# Side-chain preferences at a nanobody interface with a cupin domain

The target is a Cupin type-2 domain-containing protein.

Target sequence: MEISPNGSRASSIGPAENFTGHARRDPLFTAPAPSRMMGGSVTFDAGARTVWHTHPVGQMLVITSGAGRVGSWGGPVRDVGPGDVVWFAPGEKHWHGAAPDVGMSHIAIVEAEDGVSSDWLEPVTEAQYIGEAWS

Starting nanobody (VHH), numbered sequentially along the chain: QWQLVESGGGLVQAGGSLRLSCTASGFISSIYMTVWYRQTAGNEREWVAFITNTGYARYADSVKGRFTISRDNAKNTVYLQMNSLKPEDTAVYYCAATALRGKKYEVYWGQGTPVTVSS

This is the structural model for those sequences.
Amino acid sequence: MEISPNGSRASSIGPAENFTGHARRDPLFTAPAPSRMMGGSVTFDAGARTVWHTHPVGQMLVITSGAGRVGSWGGPVRDVGPGDVVWFAPGEKHWHGAAPDVGMSHIAIVEAEDGVSSDWLEPVTEAQYIGEAWS
Amino acid sequence: QWQLVESGGGLVQAGGSLRLSCTASGFISSIYMTVWYRQTAGNEREWVAFITNTGYARYADSVKGRFTISRDNAKNTVYLQMNSLKPEDTAVYYCAATALRGKKYEVYWGQGTPVTVSS
Repeated sequence: MEISPNGSRASSIGPAENFTGHARRDPLFTAPAPSRMMGGSVTFDAGARTVWHTHPVGQMLVITSGAGRVGSWGGPVRDVGPGDVVWFAPGEKHWHGAAPDVGMSHIAIVEAEDGVSSDWLEPVTEAQYIGEAWS
Repeated sequence: QWQLVESGGGLVQAGGSLRLSCTASGFISSIYMTVWYRQTAGNEREWVAFITNTGYARYADSVKGRFTISRDNAKNTVYLQMNSLKPEDTAVYYCAATALRGKKYEVYWGQGTPVTVSS
């Protein structure tokens, strides 16, 4: 049994190449072999979001506070709130972040495949973020 | 310039079926995600379905249970099987795909295939 006390894991700022606006990342866990589970908490300022990205074995989000937005490439923008669970399929190009006027936090759970958990792509434009453009 | 070609559209009576095809040209070798969408005469664009390079598929609520998306990698083709068609399904159907060439994101669009469902 391993316990990682709250406050014992250093935060970092989401790098500008992978985020629009300010996002704080808090690592939660990287499970030891034979598990490949990885988890982190991300806190977005209002209007902040990831770039478009994919996960080789998918990504689960658990929304923990505030008001969020999610998008799938070619699909609609959807609003999410605390307690919502979002599943992005392997290879699904997607993004997630906060609503325009309210910050959001979520837990992200991914699985590494051959040491890779994410492929980061292009920024989400303002038109895409507000749901006026799909691509 | 079109690197995706849709086919299989046409006129069909309500309750009928059509199978649309989206075939990529020989220059498209690596695709993350293929999306079908449709556009009505009112210029409204509606998402219909997607399929990922790993075979995961998702559907709009308006077509779930009636439409099935699939892929045939040997033919570089994505299919949309449309069953139990309704007059509301009348639209021009387009496929679009995203691919990564090196580290550069690329989007490919089809020219569209018209579908008319008569009552």

However plausible they seem, all structures and binding effects described here are computed predictions rather than measurements.

## The base of CDR3 and the tip of CDR2

The first trial makes the mutation A97V in CDR3 of the binder, and the variant ranks lower than the starting design. A97 has only marginal contact with target W73, and with valine the complex cannot be modelled with confidence. The branched side chain may disturb the base of the loop, although there are no reliable contacts to confirm this. The starting design remains the reference, meaning the best design so far, on which each new mutation is made.

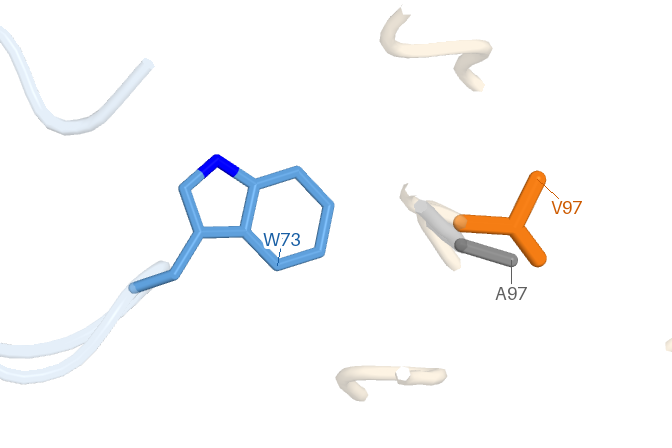
The A97V mutation beside target W73, with the old side chain in gray, the new one in orange and the target in blue. Here and below, any dashes link polar atoms that lie close in one sampled model; the text counts only contacts that most of the models share.

With T54L in the binder's CDR2, the modelled interaction gets much stronger. Threonine rests against target P90 and forms a hydrogen bond to its backbone, whereas leucine keeps only the packing. Elsewhere, binder M33 gains contact with target E92, binder Y37 leaves target W134, and binder Y105 loses its hydrogen bonds to target W73 and K93. So large a gain despite these losses suggests that covering the nonpolar proline ring is worth more here than bonding to its backbone. T54L is carried forward.

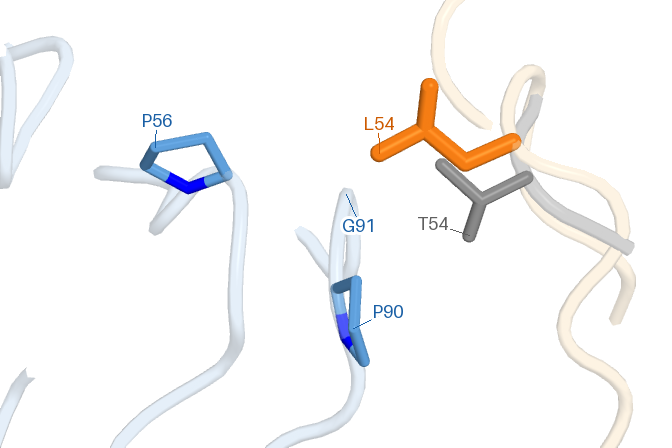
The T54L mutation with target P56, P90 and G91.

## CDR1 and CDR3 around target W73

The CDR3 mutation T98H is expected to reduce affinity. In the reference, T98 lies against target W73 and K93 and forms a hydrogen bond to the lysine. Histidine retains only the W73 contact, and the binder shifts on the target. In the new pose, binder Y32 bonds to target K93 and E122, but several contacts disappear, including those of binder V35 with target G74 and binder R45 with target W134. The ring probably needs more room than this site offers, and threonine stays.

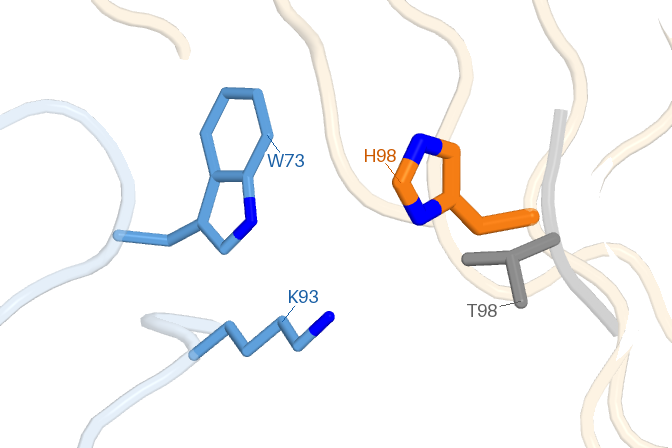
The T98H mutation with target W73 and K93, the old binder superimposed on the new pose.

V35G, in CDR1, ranks far lower than the reference. Valine sits against target W73 and G74, and removing its side chain leaves no dependable model of the complex. Glycine supplies almost no nonpolar surface and also makes the backbone more flexible. Either effect could explain the decline, and the mutation is dropped.

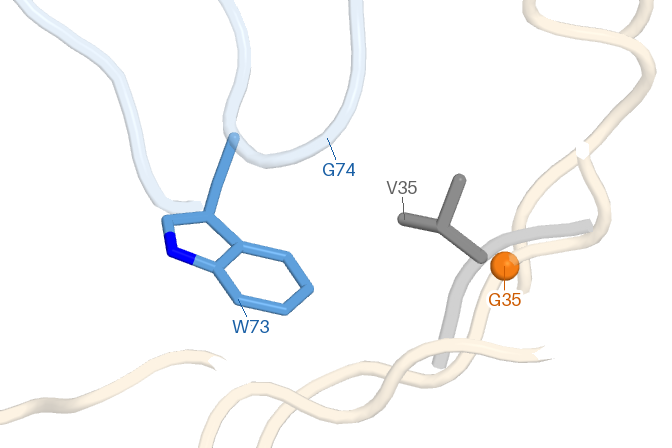
The V35G mutation with target W73 and G74, the variant superimposed on the earlier design's pose.

Returning to the base of CDR3, A97Y is predicted to diminish binding. Tyrosine, like alanine, only grazes target W73, so its large ring adds no useful interface, and the contacts do not explain the loss. Taken with A97V, the result suggests that extra bulk is unwelcome at this position, perhaps because of packing within the binder itself. The reference keeps A97.

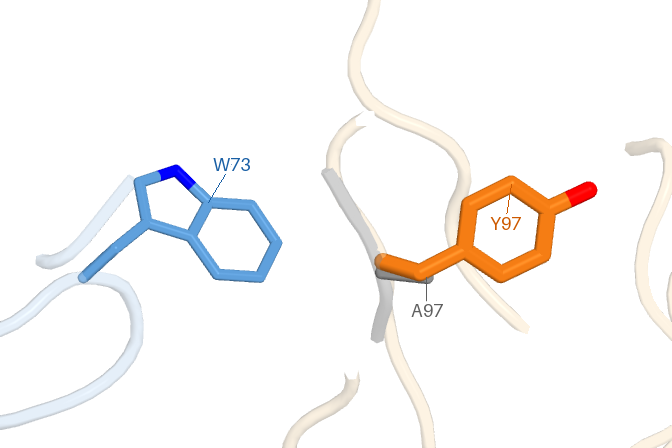
The A97Y mutation beside target W73.

## CDR3 at the target strand carrying L121

Further along CDR3, L100K is expected to enhance affinity. Both the old and the new side chain lie against target L121, so the contacts give no direct explanation. Lysine can preserve nonpolar packing through its long hydrocarbon stem while placing a positive charge at its tip. That charge plausibly suits a target strand that also carries the acidic D119 and E122. L100K joins T54L in the reference.

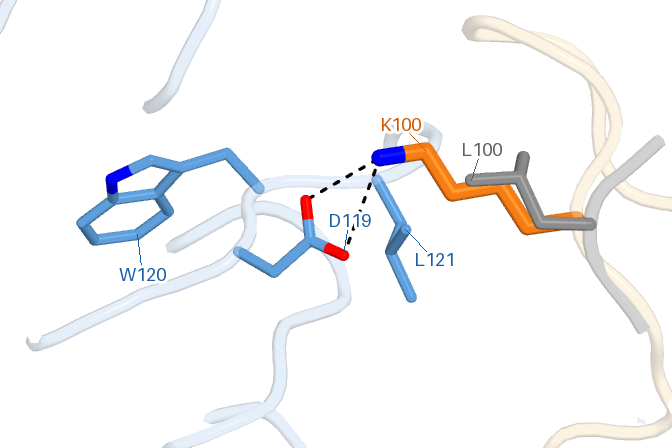
The L100K mutation with target D119, W120 and L121.

## CDR2 along the target loop from P90 to E92

The modelled interaction gets weaker with F50Y in CDR2. Phenylalanine packs against target E92, and tyrosine keeps that contact, adds a hydrogen bond to the same glutamate and reaches target S72. Binder Y37 also regains target W134, while binder L54 loses a contact with target P56 that is present in the current reference. The new bond may fail to repay the cost of removing water from the hydroxyl, or the adjustment at L54 may outweigh it. Added contacts alone do not ensure a better prediction, and F50 is retained.

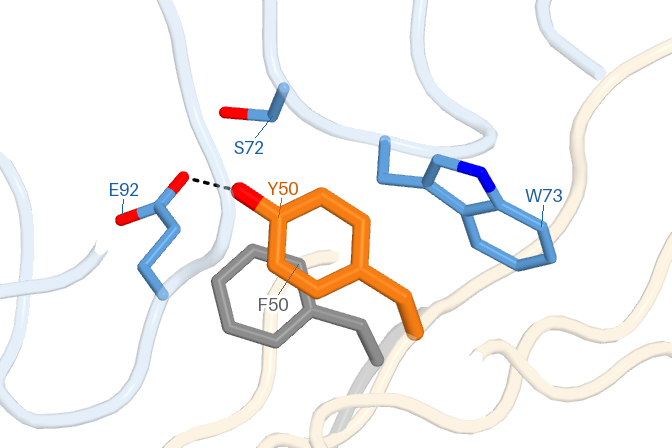
The F50Y mutation with target S72, W73 and E92.

L54S, at the tip of CDR2, is predicted to diminish binding. The reference leucine spans target P56, P90 and G91. Serine gives up all of this packing and restores the hydrogen bond to the P90 backbone that threonine makes in the starting design. Both hydroxyl-bearing residues thus fare worse than leucine, which supports the inference that this patch rewards nonpolar coverage. Leucine remains in place.

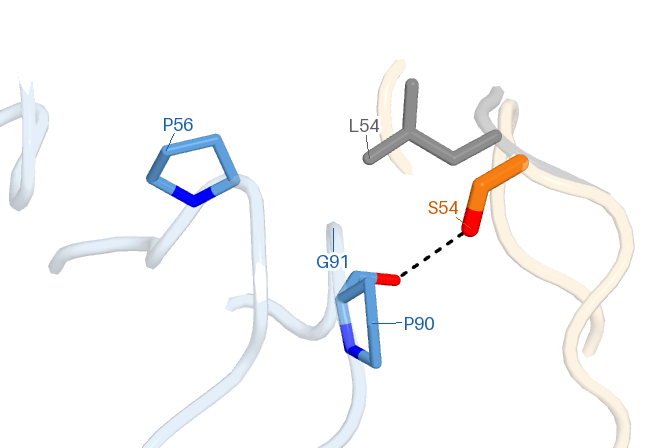
The L54S mutation with target P56, P90 and G91.

In the same binder loop, T52R is expected to reduce affinity sharply. T52 forms a hydrogen bond to the backbone of target P90 and fits against G91 and E92, whereas the arginine variant has no reliably predicted placement. A short polar residue can approach a backbone closely, and a long charged one probably cannot fit the same space, even with an acidic residue nearby. The reference keeps T52.

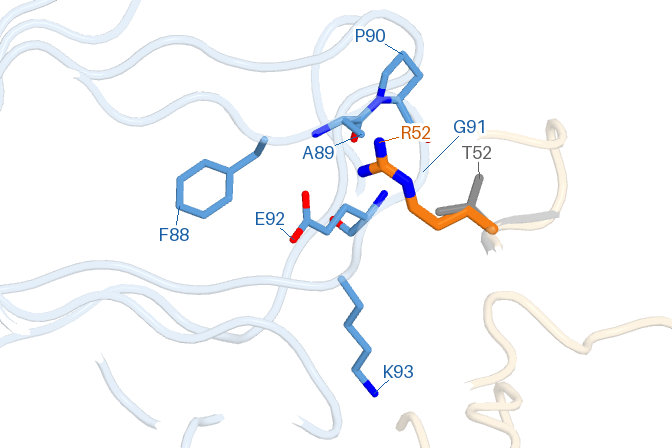
The T52R mutation with target residues F88 to K93, the variant superimposed on the earlier design's pose.

## CDR1 near target L121 and W73

The CDR1 mutation Y32L is predicted to boost binding. Tyrosine contacts the target's T54 and L121 and forms a hydrogen bond to target D119, while leucine only brushes target G91 and L121. These reduced contacts do not in themselves account for the gain. One possibility is that removing the tyrosine leaves D119 more available to binder K100, which forms a salt bridge with it in the model of this variant. Y32L is carried forward with T54L and L100K.

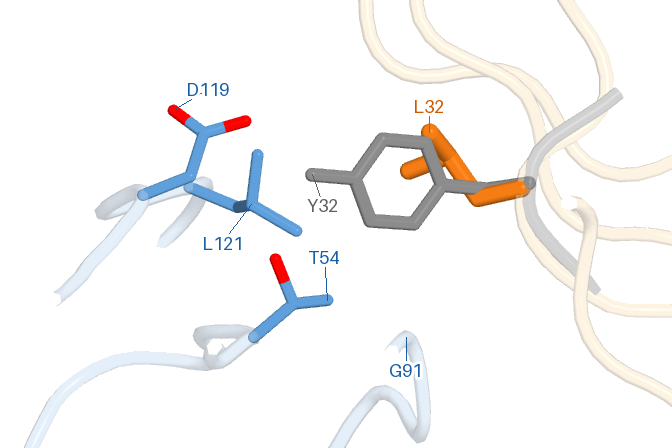
The Y32L mutation with target T54, G91, D119 and L121.

With V35L, the modelled interaction becomes much weaker. In place of valine's defined fit against target W73 and G74, the prediction yields no trustworthy arrangement of the two proteins. Leucine is also nonpolar, but it is longer and branches further from the backbone. Since both glycine and leucine carry large penalties, the site appears to depend on size and shape as well as hydrophobicity. V35 stays.

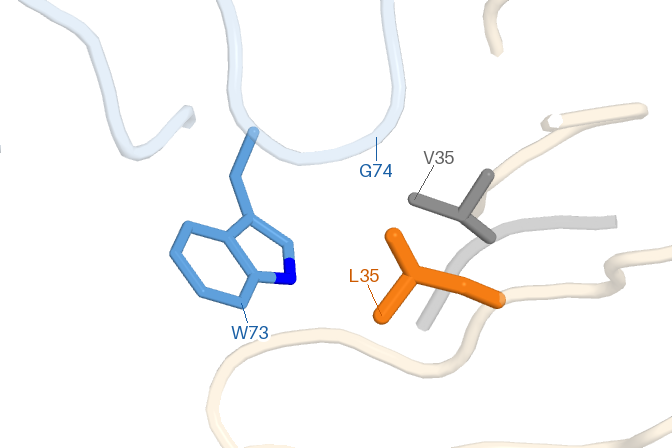
The V35L mutation with target W73 and G74.

## CDR3 against target W73, K93 and the C-terminus

T98I ranks far lower than the reference and is not adopted. Isoleucine still touches target W73 and K93, but it lacks a hydroxyl, and the hydrogen bond to K93 disappears. Binder Y105 moves off target L121, gaining contact with K93 and a bond to E122, while binder L54 loses target P56 and G91. Because isoleucine shares threonine's branching, the likely causes are the missing polar group and the added volume, which this trial cannot separate.

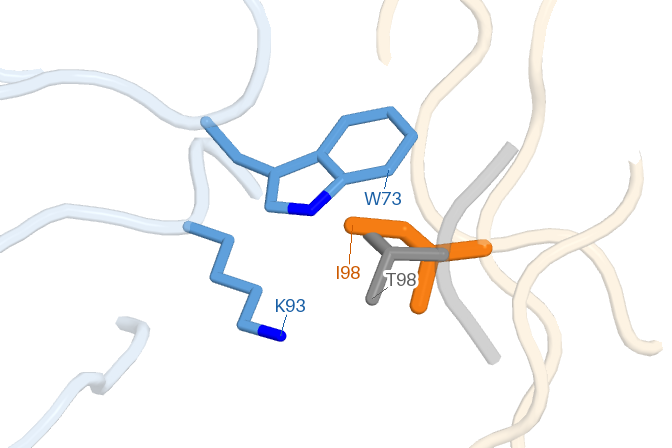
The T98I mutation with target W73 and K93.

T98H, now made on the reference that includes Y32L and L100K, is expected to reduce affinity greatly. Threonine's packing against target W73 and K93 and its bond to the lysine give way to a complex too uncertain to interpret. Histidine is therefore disfavored in both backgrounds, with a larger penalty in this one, consistent with a site that has little room for a ring. The reference is unchanged.

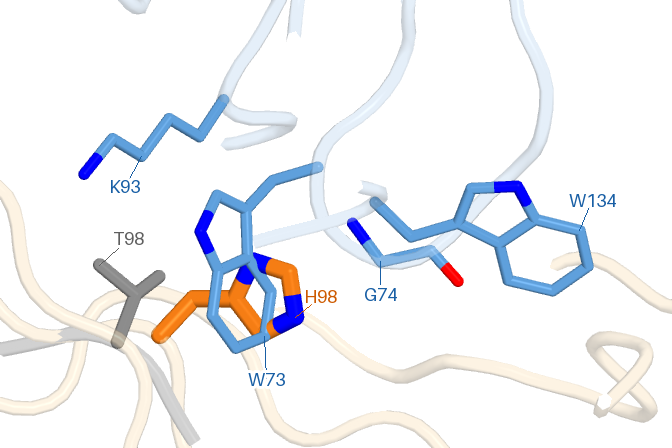
The T98H mutation with target W73, G74, K93 and W134, the variant superimposed on the earlier design's pose.

V107K, toward the end of CDR3, leaves predicted binding essentially unchanged. Lysine preserves valine's contact with target W73 and extends to the C-terminal S135, forming a hydrogen bond to its backbone. Meanwhile, binder W47 loses contact with target W134. The gain and loss may cancel, or a bond to a potentially mobile chain end may be worth little. With no clear advantage for lysine, the reference retains valine.

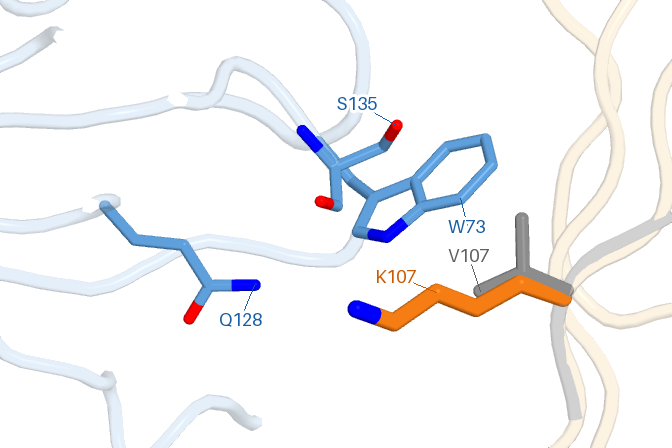
The V107K mutation with target W73, Q128 and S135.

The T98S variant ranks about level with the reference and does not replace it. Serine no longer packs against target K93, but it keeps the hydrogen bond to that residue and the contact with target W73. Threonine's methyl group therefore seems dispensable. Set beside histidine and isoleucine, serine points to a small side chain with a hydroxyl as the feature that matters at binder position 98.

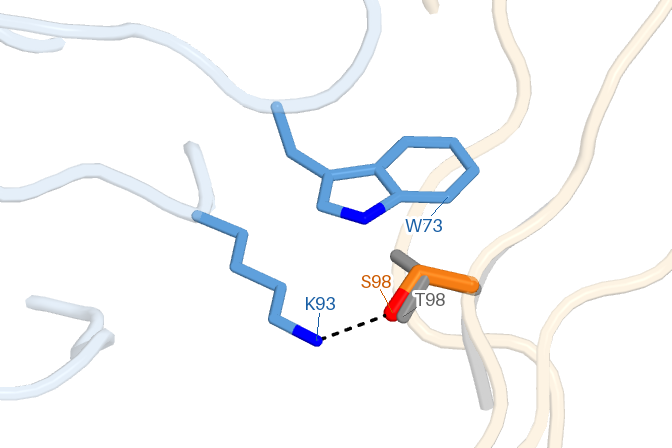
The T98S mutation with target W73 and K93.

## The interface as a whole

The best design overall carries Y32L, T54L and L100K. It ranks far higher than the starting nanobody, and its interface is predicted with confidence.

Final sequence: QWQLVESGGGLVQAGGSLRLSCTASGFISSILMTVWYRQTAGNEREWVAFITNLGYARYADSVKGRFTISRDNAKNTVYLQMNSLKPEDTAVYYCAATAKRGKKYEVYWGQGTPVTVSS

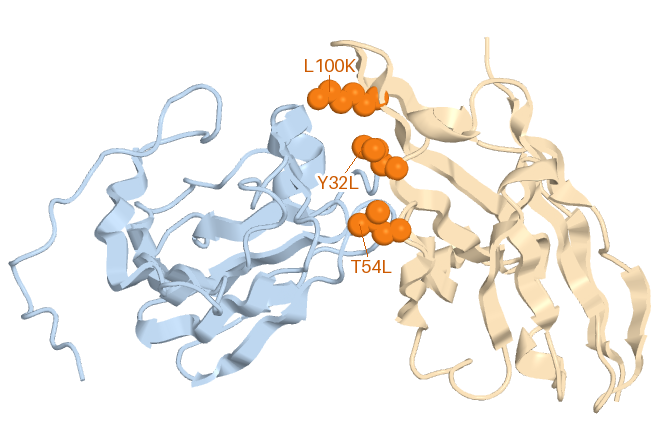
The whole final complex, with the target in pale blue, the binder in pale orange and the side chains that differ from the start as orange spheres.

The predictions favor a binder that surrounds target W73 with closely fitting side chains, here M33, V35, A96, T98 and V107. Binder position 35 does best with valine, and position 98 with a threonine or serine able to bond to target K93. Alanine is preferred at 97, while 107 tolerates lysine. Beside this cluster, the binder's framework residues R45 and W47 rest against target W134.

Along the target loop from P90 to E92, the models favor phenylalanine over tyrosine at binder position 50, a compact hydrogen-bonding threonine at 52 and a nonpolar leucine at 54. Near target D119 and L121, they favor lysine at binder position 100 and leucine over tyrosine at 32. The changes they argue against are shrinking or enlarging the binder's V35, adding bulk at 97, placing arginine at 52 or a small polar residue at 54, and exchanging the hydroxyl at 98 for a larger group.